# Substitutions in a minibinder for a SnoaL-like protein

The target is a SnoaL-like domain-containing protein from unclassified Betaproteobacteria.

Target sequence: MATRKTAAATKAIDKTEARLRVEELLHEYAACIDDGRYEEWPAMFTEECRYLIIPKESHERGYVSGFYLCESRGMLADRILCLRETAIYESQQYRHLIGGTRVLECNAAGCRAETPFTVIRTTQDGAMSLFAAGKYVDEVVFESERALFREKLVLTDSTRIDILIAAPL

Starting binder sequence: NEEKRILKIAEEILDELLEKEYDEEDVFKILEIIQRKVNKYIRKLPKKFLKIEKKINKVINKYYDLRRRR

Backbone model:
Amino acid sequence: MATRKTAAATKAIDKTEARLRVEELLHEYAACIDDGRYEEWPAMFTEECRYLIIPKESHERGYVSGFYLCESRGMLADRILCLRETAIYESQQYRHLIGGTRVLECNAAGCRAETPFTVIRTTQDGAMSLFAAGKYVDEVVFESERALFREKLVLTDSTRIDILIAAPL
Amino acid sequence: NEEKRILKIAEEILDELLEKEYDEEDVFKILEIIQRKVNKYIRKLPKKFLKIEKKINKVINKYYDLRRRR
Repeated sequence: MATRKTAAATKAIDKTEARLRVEELLHEYAACIDDGRYEEWPAMFTEECRYLIIPKESHERGYVSGFYLCESRGMLADRILCLRETAIYESQQYRHLIGGTRVLECNAAGCRAETPFTVIRTTQDGAMSLFAAGKYVDEVVFESERALFREKLVLTDSTRIDILIAAPL
Repeated sequence: NEEKRILKIAEEILDELLEKEYDEEDVFKILEIIQRKVNKYIRKLPKKFLKIEKKINKVINKYYDLRRRR
């Protein structure tokens, strides 16, 4: 009796297991960015992927353009190279505050999930401010023991951010 | 050379979008096109890319502000 149900269970992933995988990925994501290990960021995505920072209102209107659009892992890497090479950025420290993940749907191949976030930015002069707040809407694929973003949609609640977004949110 | 000319044209279009008021839906369609075209040059001309990205962000902020006023 028990062995047959164990075999059937390996074909599906329940929402609790999916949530844990997504949250582990998000913790690695936040640490990577906050620690300034930007070169590790693109590897958290599939080769064909989408990363978009967009105000919630624009997303609700069906717009696909936003503050920060990348459509491949290569483009994410190009952004990090640009960040390192230009030095046109304010000296800064990010601190991601990641809320609990809600898995919207999942199967053995991946899931779609929502996670609230806040980014605090501290500049070189010590000033600390709320840089961004909103939620991630993520499409995550499960590859063996790893989870990768196929799509990360950063929905911001605020539309008033500095005109230069240096590091990813 | 083609890359610098394309980026200059994109900048001129963005300057007009900042100066004049157009239909919001049309503007965001134009921004989508510009973003995809300009993203191709981030490795070759990174400083010029950043200047243009700042203008894209200003256009987005402008139309968000206009939306709130209506």

All structures and binding effects described here are predicted, not measured.

## Leucine in place of Asn39, threonine in place of Pro46, arginine in place of Glu53

Problem: Is the binder predicted to attach better after these substitutions?

Solution: No, far less well, so the starting design remains the parent, the best so far. The mutant has no reliable pose. In the parent, Asn39 in helix 2 hydrogen-bonds to the backbone of target Leu69. In helix 3, Pro46 rests on target Cys82 and Glu53 pairs with target Arg79. Reversing that charge may cause repulsion, but no substitution is tested alone.

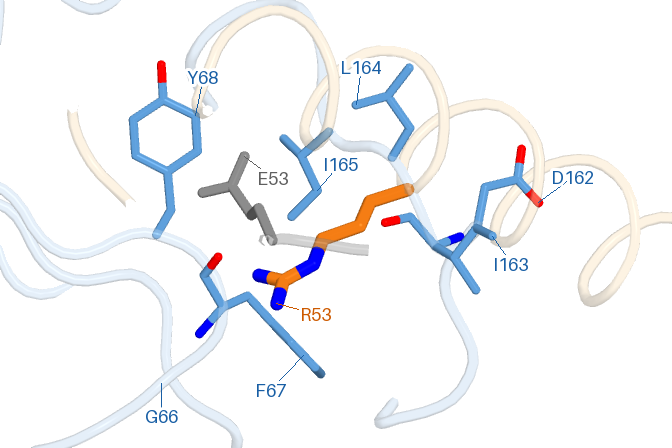
Arginine (orange) in place of Glu53 (gray), overlaid on the parent's pose, with target residues including Phe67 and Leu164 in blue. Dashes in these pictures mark polar contacts in a single prediction; some don't hold up in repeat predictions, and the text doesn't count them.

## Arginine in place of Glu25, lysine in place of Arg43, glutamine in place of Lys47

Problem: A colleague expects this mutant to bind more poorly than the parent. Do the predictions agree?

Solution: No, predicted binding is comparable, and the parent stays. Binder Lys43 still touches target Asp78 but lacks arginine's salt bridge. New contacts may compensate: binder Gln47 meets target Thr86, and binder Gln35 hydrogen-bonds to target Ser65. Position 25 only grazes target Tyr63 either way.

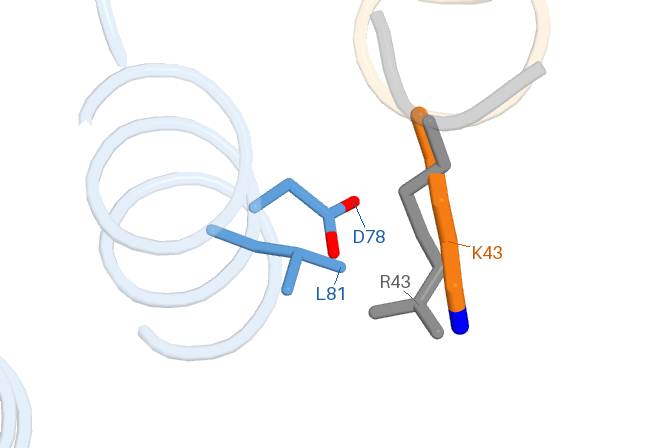
Lysine in place of Arg43, near target Asp78 and Leu81.

## Proline in place of Ile42

Problem: What is the predicted binding outcome?

Solution: No meaningful shift, so isoleucine stays. Both residues lie against target Asp78, Arg79 and Cys82. Proline often disrupts helices, but may be tolerated this near the end of binder helix 2.

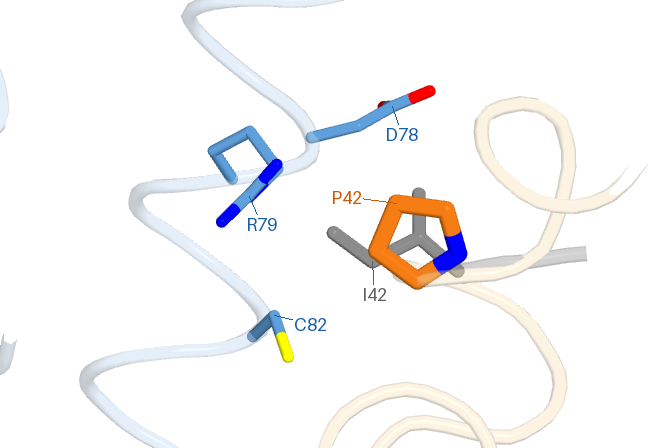
Proline in place of Ile42, near target Asp78, Arg79 and Cys82.

## Arginine in place of Phe28, glycine in place of Glu32, methionine in place of Leu50

Problem: Is this mutant predicted to attach better than the parent?

Solution: No, about as before, and it is set aside. Binder Arg28 keeps phenylalanine's contacts with target Tyr63 and Ser65. Binder Gly32 loses target Val64, Met50 loses target Thr86, and Glu24 loses its bonds to target Arg61 and Tyr63. The contacts do not explain why this costs so little.

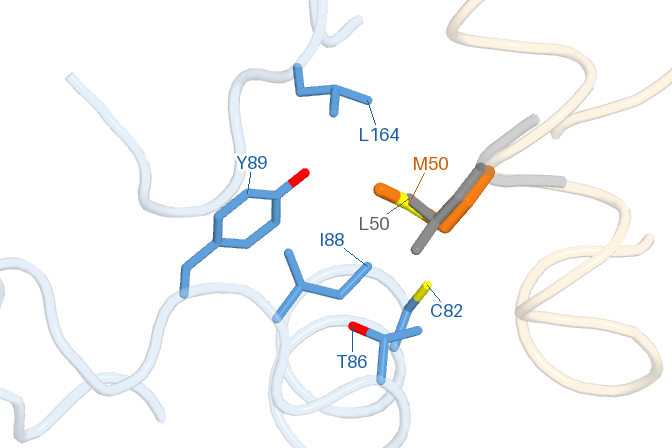
Methionine in place of Leu50, near target Cys82 and Thr86.

## Tryptophan in place of Phe28

Problem: Is a colleague right to expect poorer binding?

Solution: No, predicted binding is stronger, and this mutant becomes the parent. From binder helix 2, phenylalanine touches target Tyr63 and makes a backbone hydrogen bond to Ser65. Tryptophan gives up that bond but lies across target Ser58, Tyr63 and Ser65, while binder Arg67 gains a hydrogen bond to Ser58. The larger ring probably covers this surface more fully.

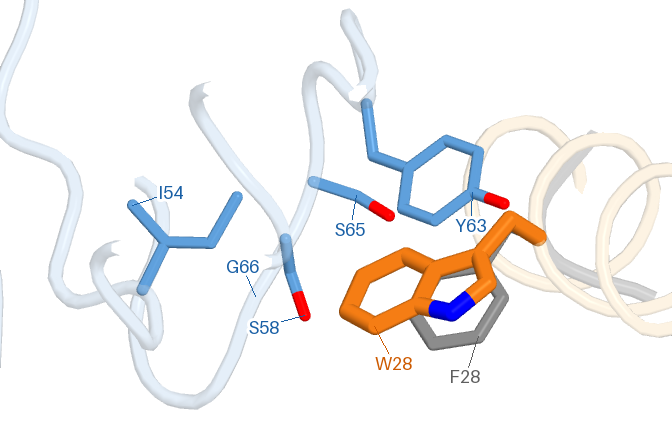
Tryptophan in place of Phe28, near target Ser58, Tyr63 and Ser65.

## Leucine in place of Ile6, phenylalanine in place of Trp28, proline in place of Ile42

Problem: How does predicted binding change?

Solution: It falls, so the parent stays. Binder Phe28 reaches only target Tyr63, losing Ser58 and Ser65. Binder Pro42 keeps isoleucine's contacts, and position 6, in helix 1, makes no steady contact. The smaller ring is the likeliest cause, since it undoes the previous gain.

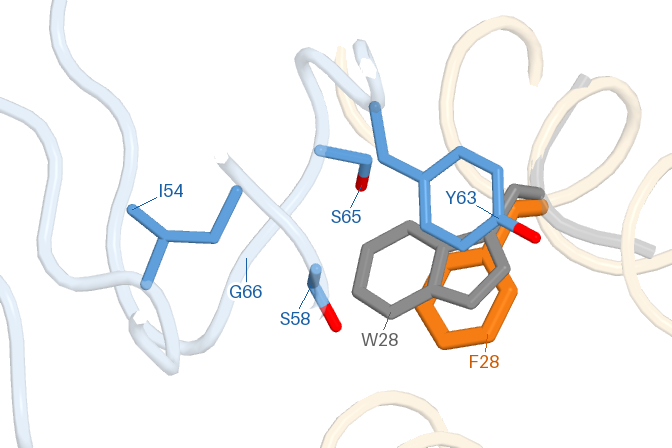
Phenylalanine in place of Trp28, near target Ser58, Tyr63 and Ser65.

## Serine in place of Trp28, valine in place of Lys54, leucine in place of Tyr64

Problem: Do these substitutions improve predicted attachment?

Solution: No, they weaken it and are dropped. Binder Ser28 hydrogen-bonds to target Ser65 but no longer reaches Ser58. In helix 3, Val54 keeps target Ile163 but loses Leu164, while Leu64 retains target Pro55 and Thr159. The new hydrogen bonds may not repay the lost packing.

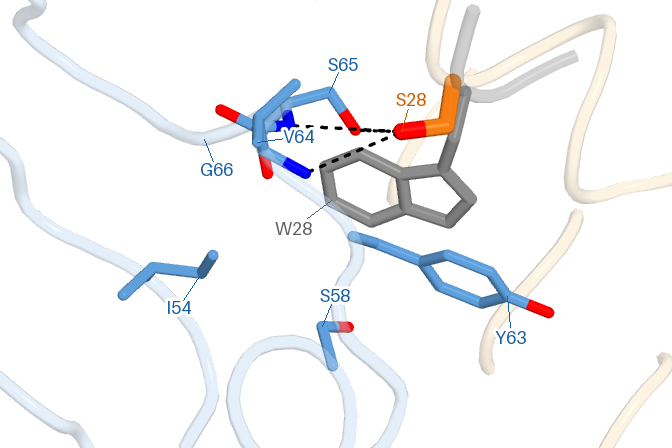
Serine in place of Trp28, near target Tyr63 and Ser65.

## Tyrosine in place of Leu31, histidine in place of Arg43, aspartate in place of Glu53

Problem: A colleague thinks this mutant binds more poorly. Do the predictions agree?

Solution: Yes, far more poorly, and the parent stays. Binder Tyr31 gains a hydrogen bond to the backbone of target Gly66, but His43 lacks the salt bridge to target Asp78. Binder Asp53 still pairs with target Arg79, while Lys54 and Asn57 lose their packing against target Ile163. The shorter acid or bulkier ring may shift the binder's fit.

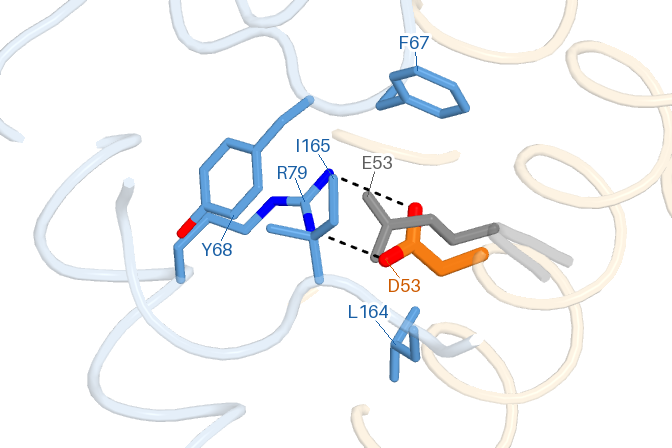
Aspartate in place of Glu53, near target Arg79 and Leu164.

## Tyrosine in place of Lys54

Problem: What does this do to predicted binding?

Solution: Nothing meaningful, so lysine stays. Binder Lys54 lies against target Ile163 and Leu164, whereas tyrosine only brushes Asp162 and Leu164. Close packing from this position seems dispensable.

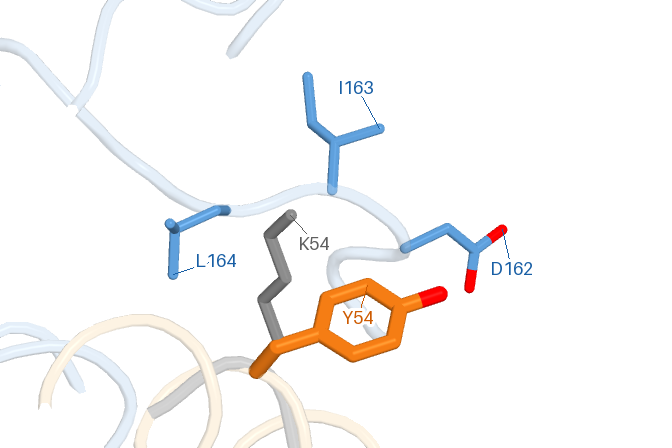
Tyrosine in place of Lys54, near target Asp162, Ile163 and Leu164.

## Arginine in place of Glu25, phenylalanine in place of Glu32, histidine in place of Arg68

Problem: Is the binder now predicted to attach better?

Solution: No, far less well, and the parent stays. No dependable pose emerges. In the parent, Glu25 touches target Tyr63, Glu32 touches target Val64, and Arg68 has no steady partner. Arg25 and Gly32 are tolerated in earlier mutants, so a bulky ring at 32 may crowd the target loop, though this is unproven.

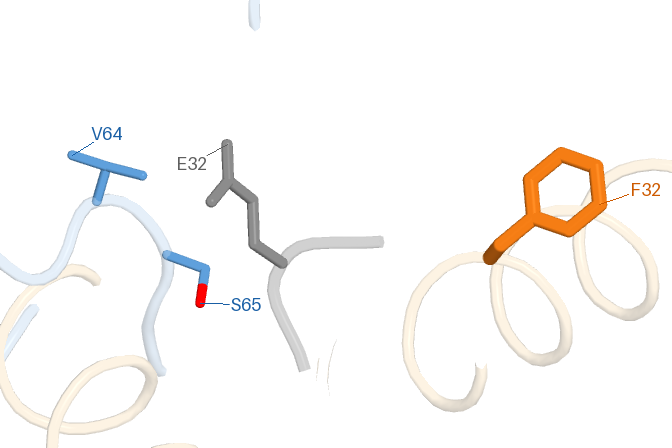
Phenylalanine in place of Glu32, overlaid on the parent's pose near target Val64 and Ser65.

## Glutamate in place of Arg67

Problem: Would a colleague be right to predict weaker binding?

Solution: No, predicted binding is comparable, and arginine stays. Near the end of binder helix 3, Arg67 pairs with target Glu57 and hydrogen-bonds to Ser58, but sits close to positive Arg61. Glutamate pairs with Arg61 instead. This target helix offers both charges, which probably lets either residue find a partner.

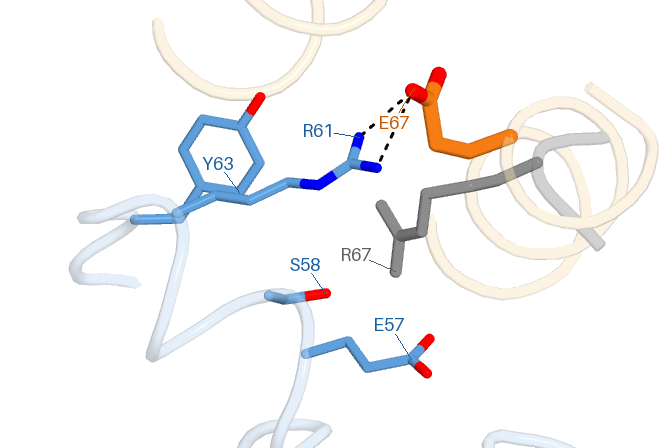
Glutamate in place of Arg67, near target Glu57 and Arg61.

## Phenylalanine in place of Glu25, leucine in place of Trp28, leucine in place of Tyr64

Problem: What is the predicted effect on binding?

Solution: A large reduction, so the parent stays. Binder Phe25 and Leu64 keep their predecessors' contacts. Binder Leu28 holds target Tyr63 and Ser65 but loses Ser58, and Lys54 loses target Ile163. Removing tryptophan probably contributes, but these modest changes do not account for so large a fall.

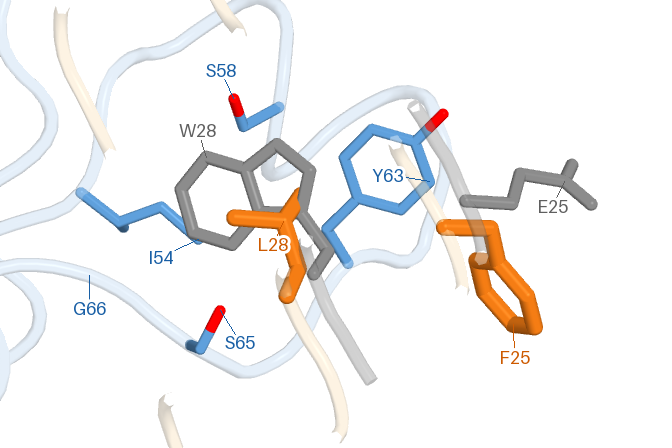
Leucine in place of Trp28 and phenylalanine in place of Glu25, near target Ser58, Tyr63 and Ser65.

## Lysine in place of Ile42

Problem: Does this substitution strengthen predicted attachment?

Solution: No, it weakens it, and isoleucine stays. Binder Lys42 touches target Asp78 and Arg79 but loses Cys82, and binder Phe49 loses target Arg79. Since proline is tolerated here, the site probably prefers a compact nonpolar residue to a long, positive one beside Arg79.

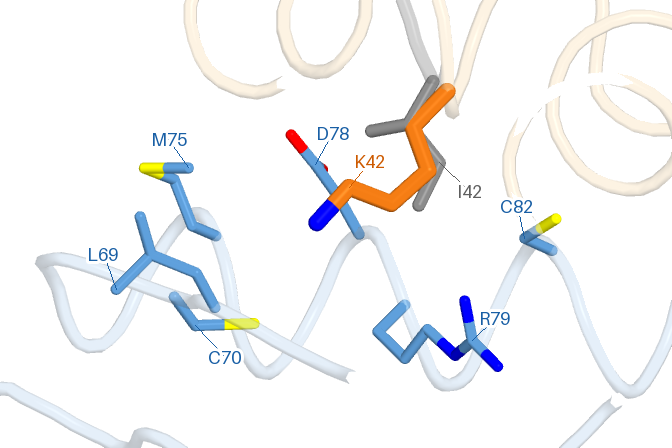
Lysine in place of Ile42, near target Asp78, Arg79 and Cys82.

## Leucine in place of Arg67

Problem: A colleague expects poorer binding than the parent's. Is that the prediction?

Solution: Yes, so arginine stays. Binder Leu67 touches target Glu57 and Arg61 but forms neither a salt bridge nor the hydrogen bond to Ser58. With glutamate tolerated, this position appears to need a charged partner for the target, of either sign.

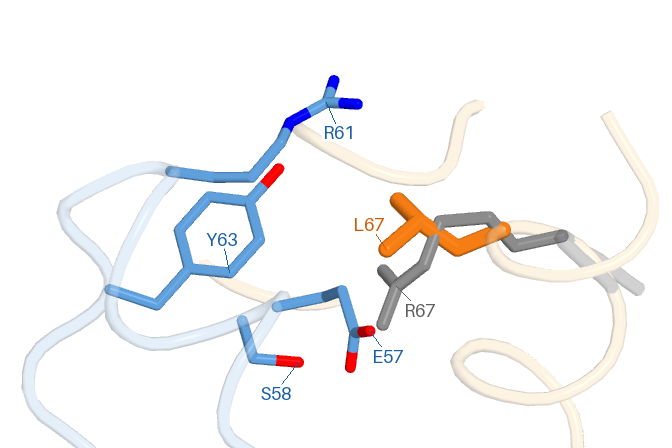
Leucine in place of Arg67, near target Glu57, Ser58 and Arg61.

## Threonine in place of Glu32, glutamate in place of Gln35, methionine in place of Arg68

Problem: How does this mutant fare in predicted binding?

Solution: Far worse, and the parent stays. Binder Thr32 touches target Ser65 instead of Val64, and position 35 moves its hydrogen bond from the backbone of target Gly66 to that of Leu69. Binder Glu24 loses its salt bridge to target Arg61, while Met68 makes no steady contact. A charge against the target backbone may be costly, but Glu35 is not tested alone.

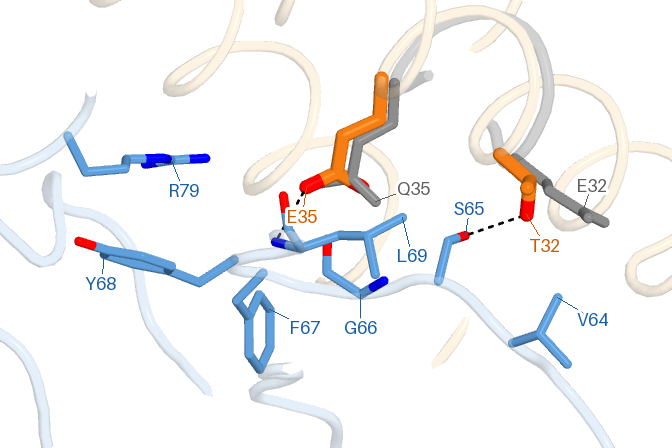
Glutamate in place of Gln35 and threonine in place of Glu32, near target Ser65, Gly66 and Leu69.

## Methionine in place of Glu24, tyrosine in place of Leu50, glutamine in place of Lys54

Problem: Is this mutant expected to attach better?

Solution: No, less well, so it is dropped. Binder Tyr50 and Gln54 keep their predecessors' contacts, but Met24 cannot make glutamate's bonds to target Arg61 and Tyr63. An earlier mutant loses those bonds harmlessly, so tyrosine's hydroxyl near target Ile88 may also matter.

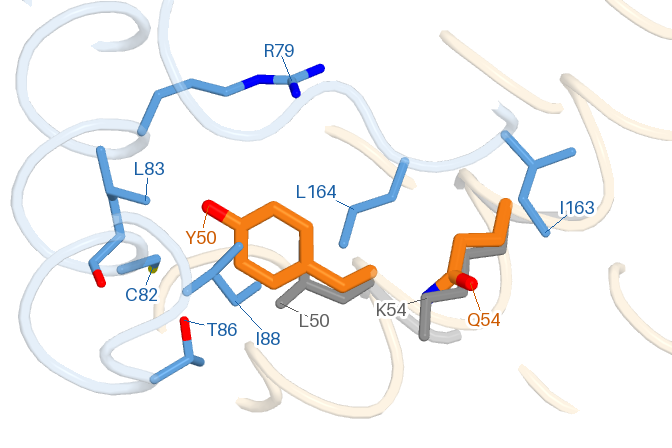
Tyrosine in place of Leu50 and glutamine in place of Lys54, near target Cys82, Ile88 and Leu164.

## Phenylalanine in place of Leu50, tyrosine in place of Lys54, valine in place of Tyr64

Problem: A colleague thinks these substitutions weaken binding. Do the predictions agree?

Solution: No, predicted binding is stronger, and this mutant becomes the parent. Binder Phe50 keeps target Cys82 and Ile88 and trades Thr86 for nonpolar Leu83 and Leu164. Binder Tyr54 now lies against target Ile163 and Leu164, while Val64 keeps target Thr159 but loses Pro55. Binder Asn57 and Lys58 release target Ile163. Fuller hydrophobic packing plausibly explains the gain, but Tyr54 alone is neutral and the other two are not isolated.

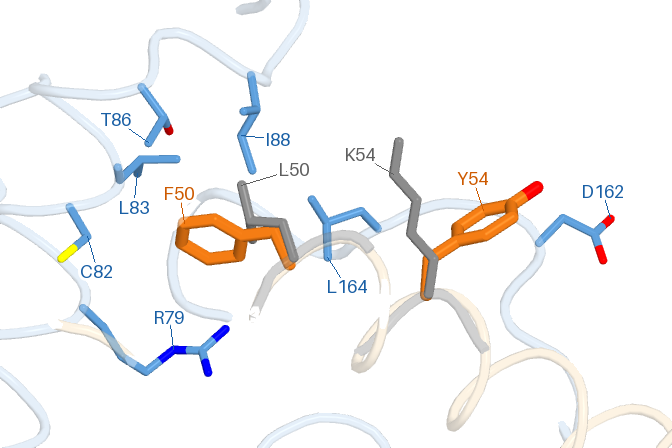
Phenylalanine in place of Leu50 and tyrosine in place of Lys54, near target Leu83, Ile88 and Leu164.

## Glutamate in place of Arg36, methionine in place of Asn39, phenylalanine in place of Arg43

Problem: What is the predicted binding outcome?

Solution: A large reduction, with no reliable pose, so the parent stays. In its helix 2, Arg36 pairs with target Glu71, Asn39 hydrogen-bonds to the backbone of target Leu69, and Arg43 pairs with target Asp78. Removing these polar links together probably unseats the helix.

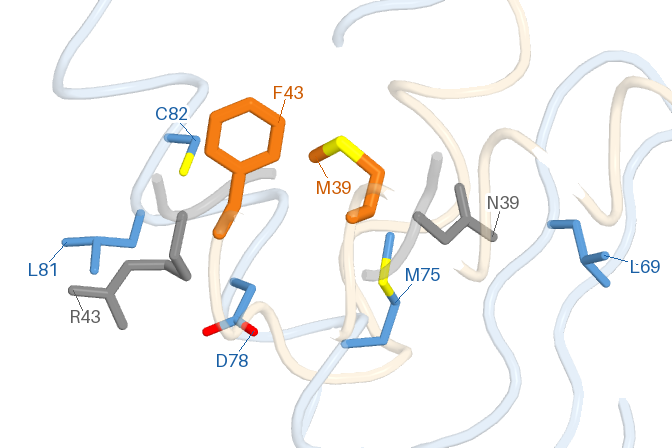
Phenylalanine in place of Arg43 and methionine in place of Asn39, overlaid on the parent's pose near target Leu69, Met75 and Asp78.

## The overall best design

The best design carries Trp28, Phe50, Tyr54 and Val64. It is predicted to bind far better than the start, with a confidently modelled interface.

Final binder sequence: NEEKRILKIAEEILDELLEKEYDEEDVWKILEIIQRKVNKYIRKLPKKFFKIEYKINKVINKYVDLRRRR

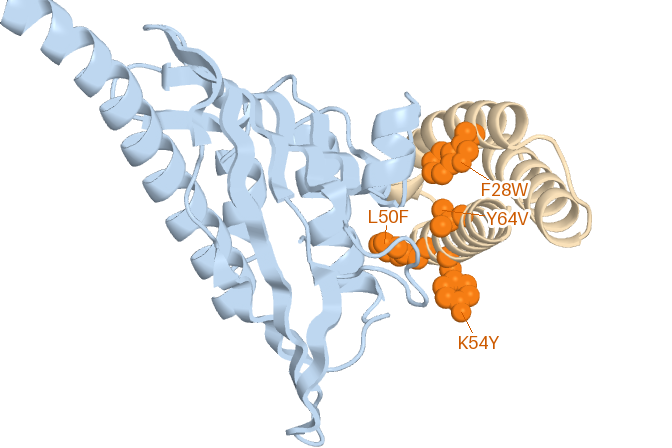
The final complex, with the target pale blue, the binder pale orange and side chains that differ from the start as orange spheres.

## What this target wants from a binder

The predictions favor tryptophan at binder position 28, over target Ser58 and Tyr63, and a compact nonpolar residue at 42, against target Cys82. They also favor Phe50 and Tyr54, in combination with Val64, with the two rings covering target Leu83, Ile88, Ile163 and Leu164. Binder position 67 suits either charge, facing target Glu57 and Arg61.

The best model also retains binder Glu24, Arg36, Arg43 and Glu53, paired with target Arg61, Glu71, Asp78 and Arg79 respectively. Binder Gln35 and Asn39 hydrogen-bond to the target backbone. These six positions change only in combinations, so their individual worth is uncertain.

The predictions argue against smaller residues in place of Trp28, lysine at 42, leucine at 67, and removing several polar links at once.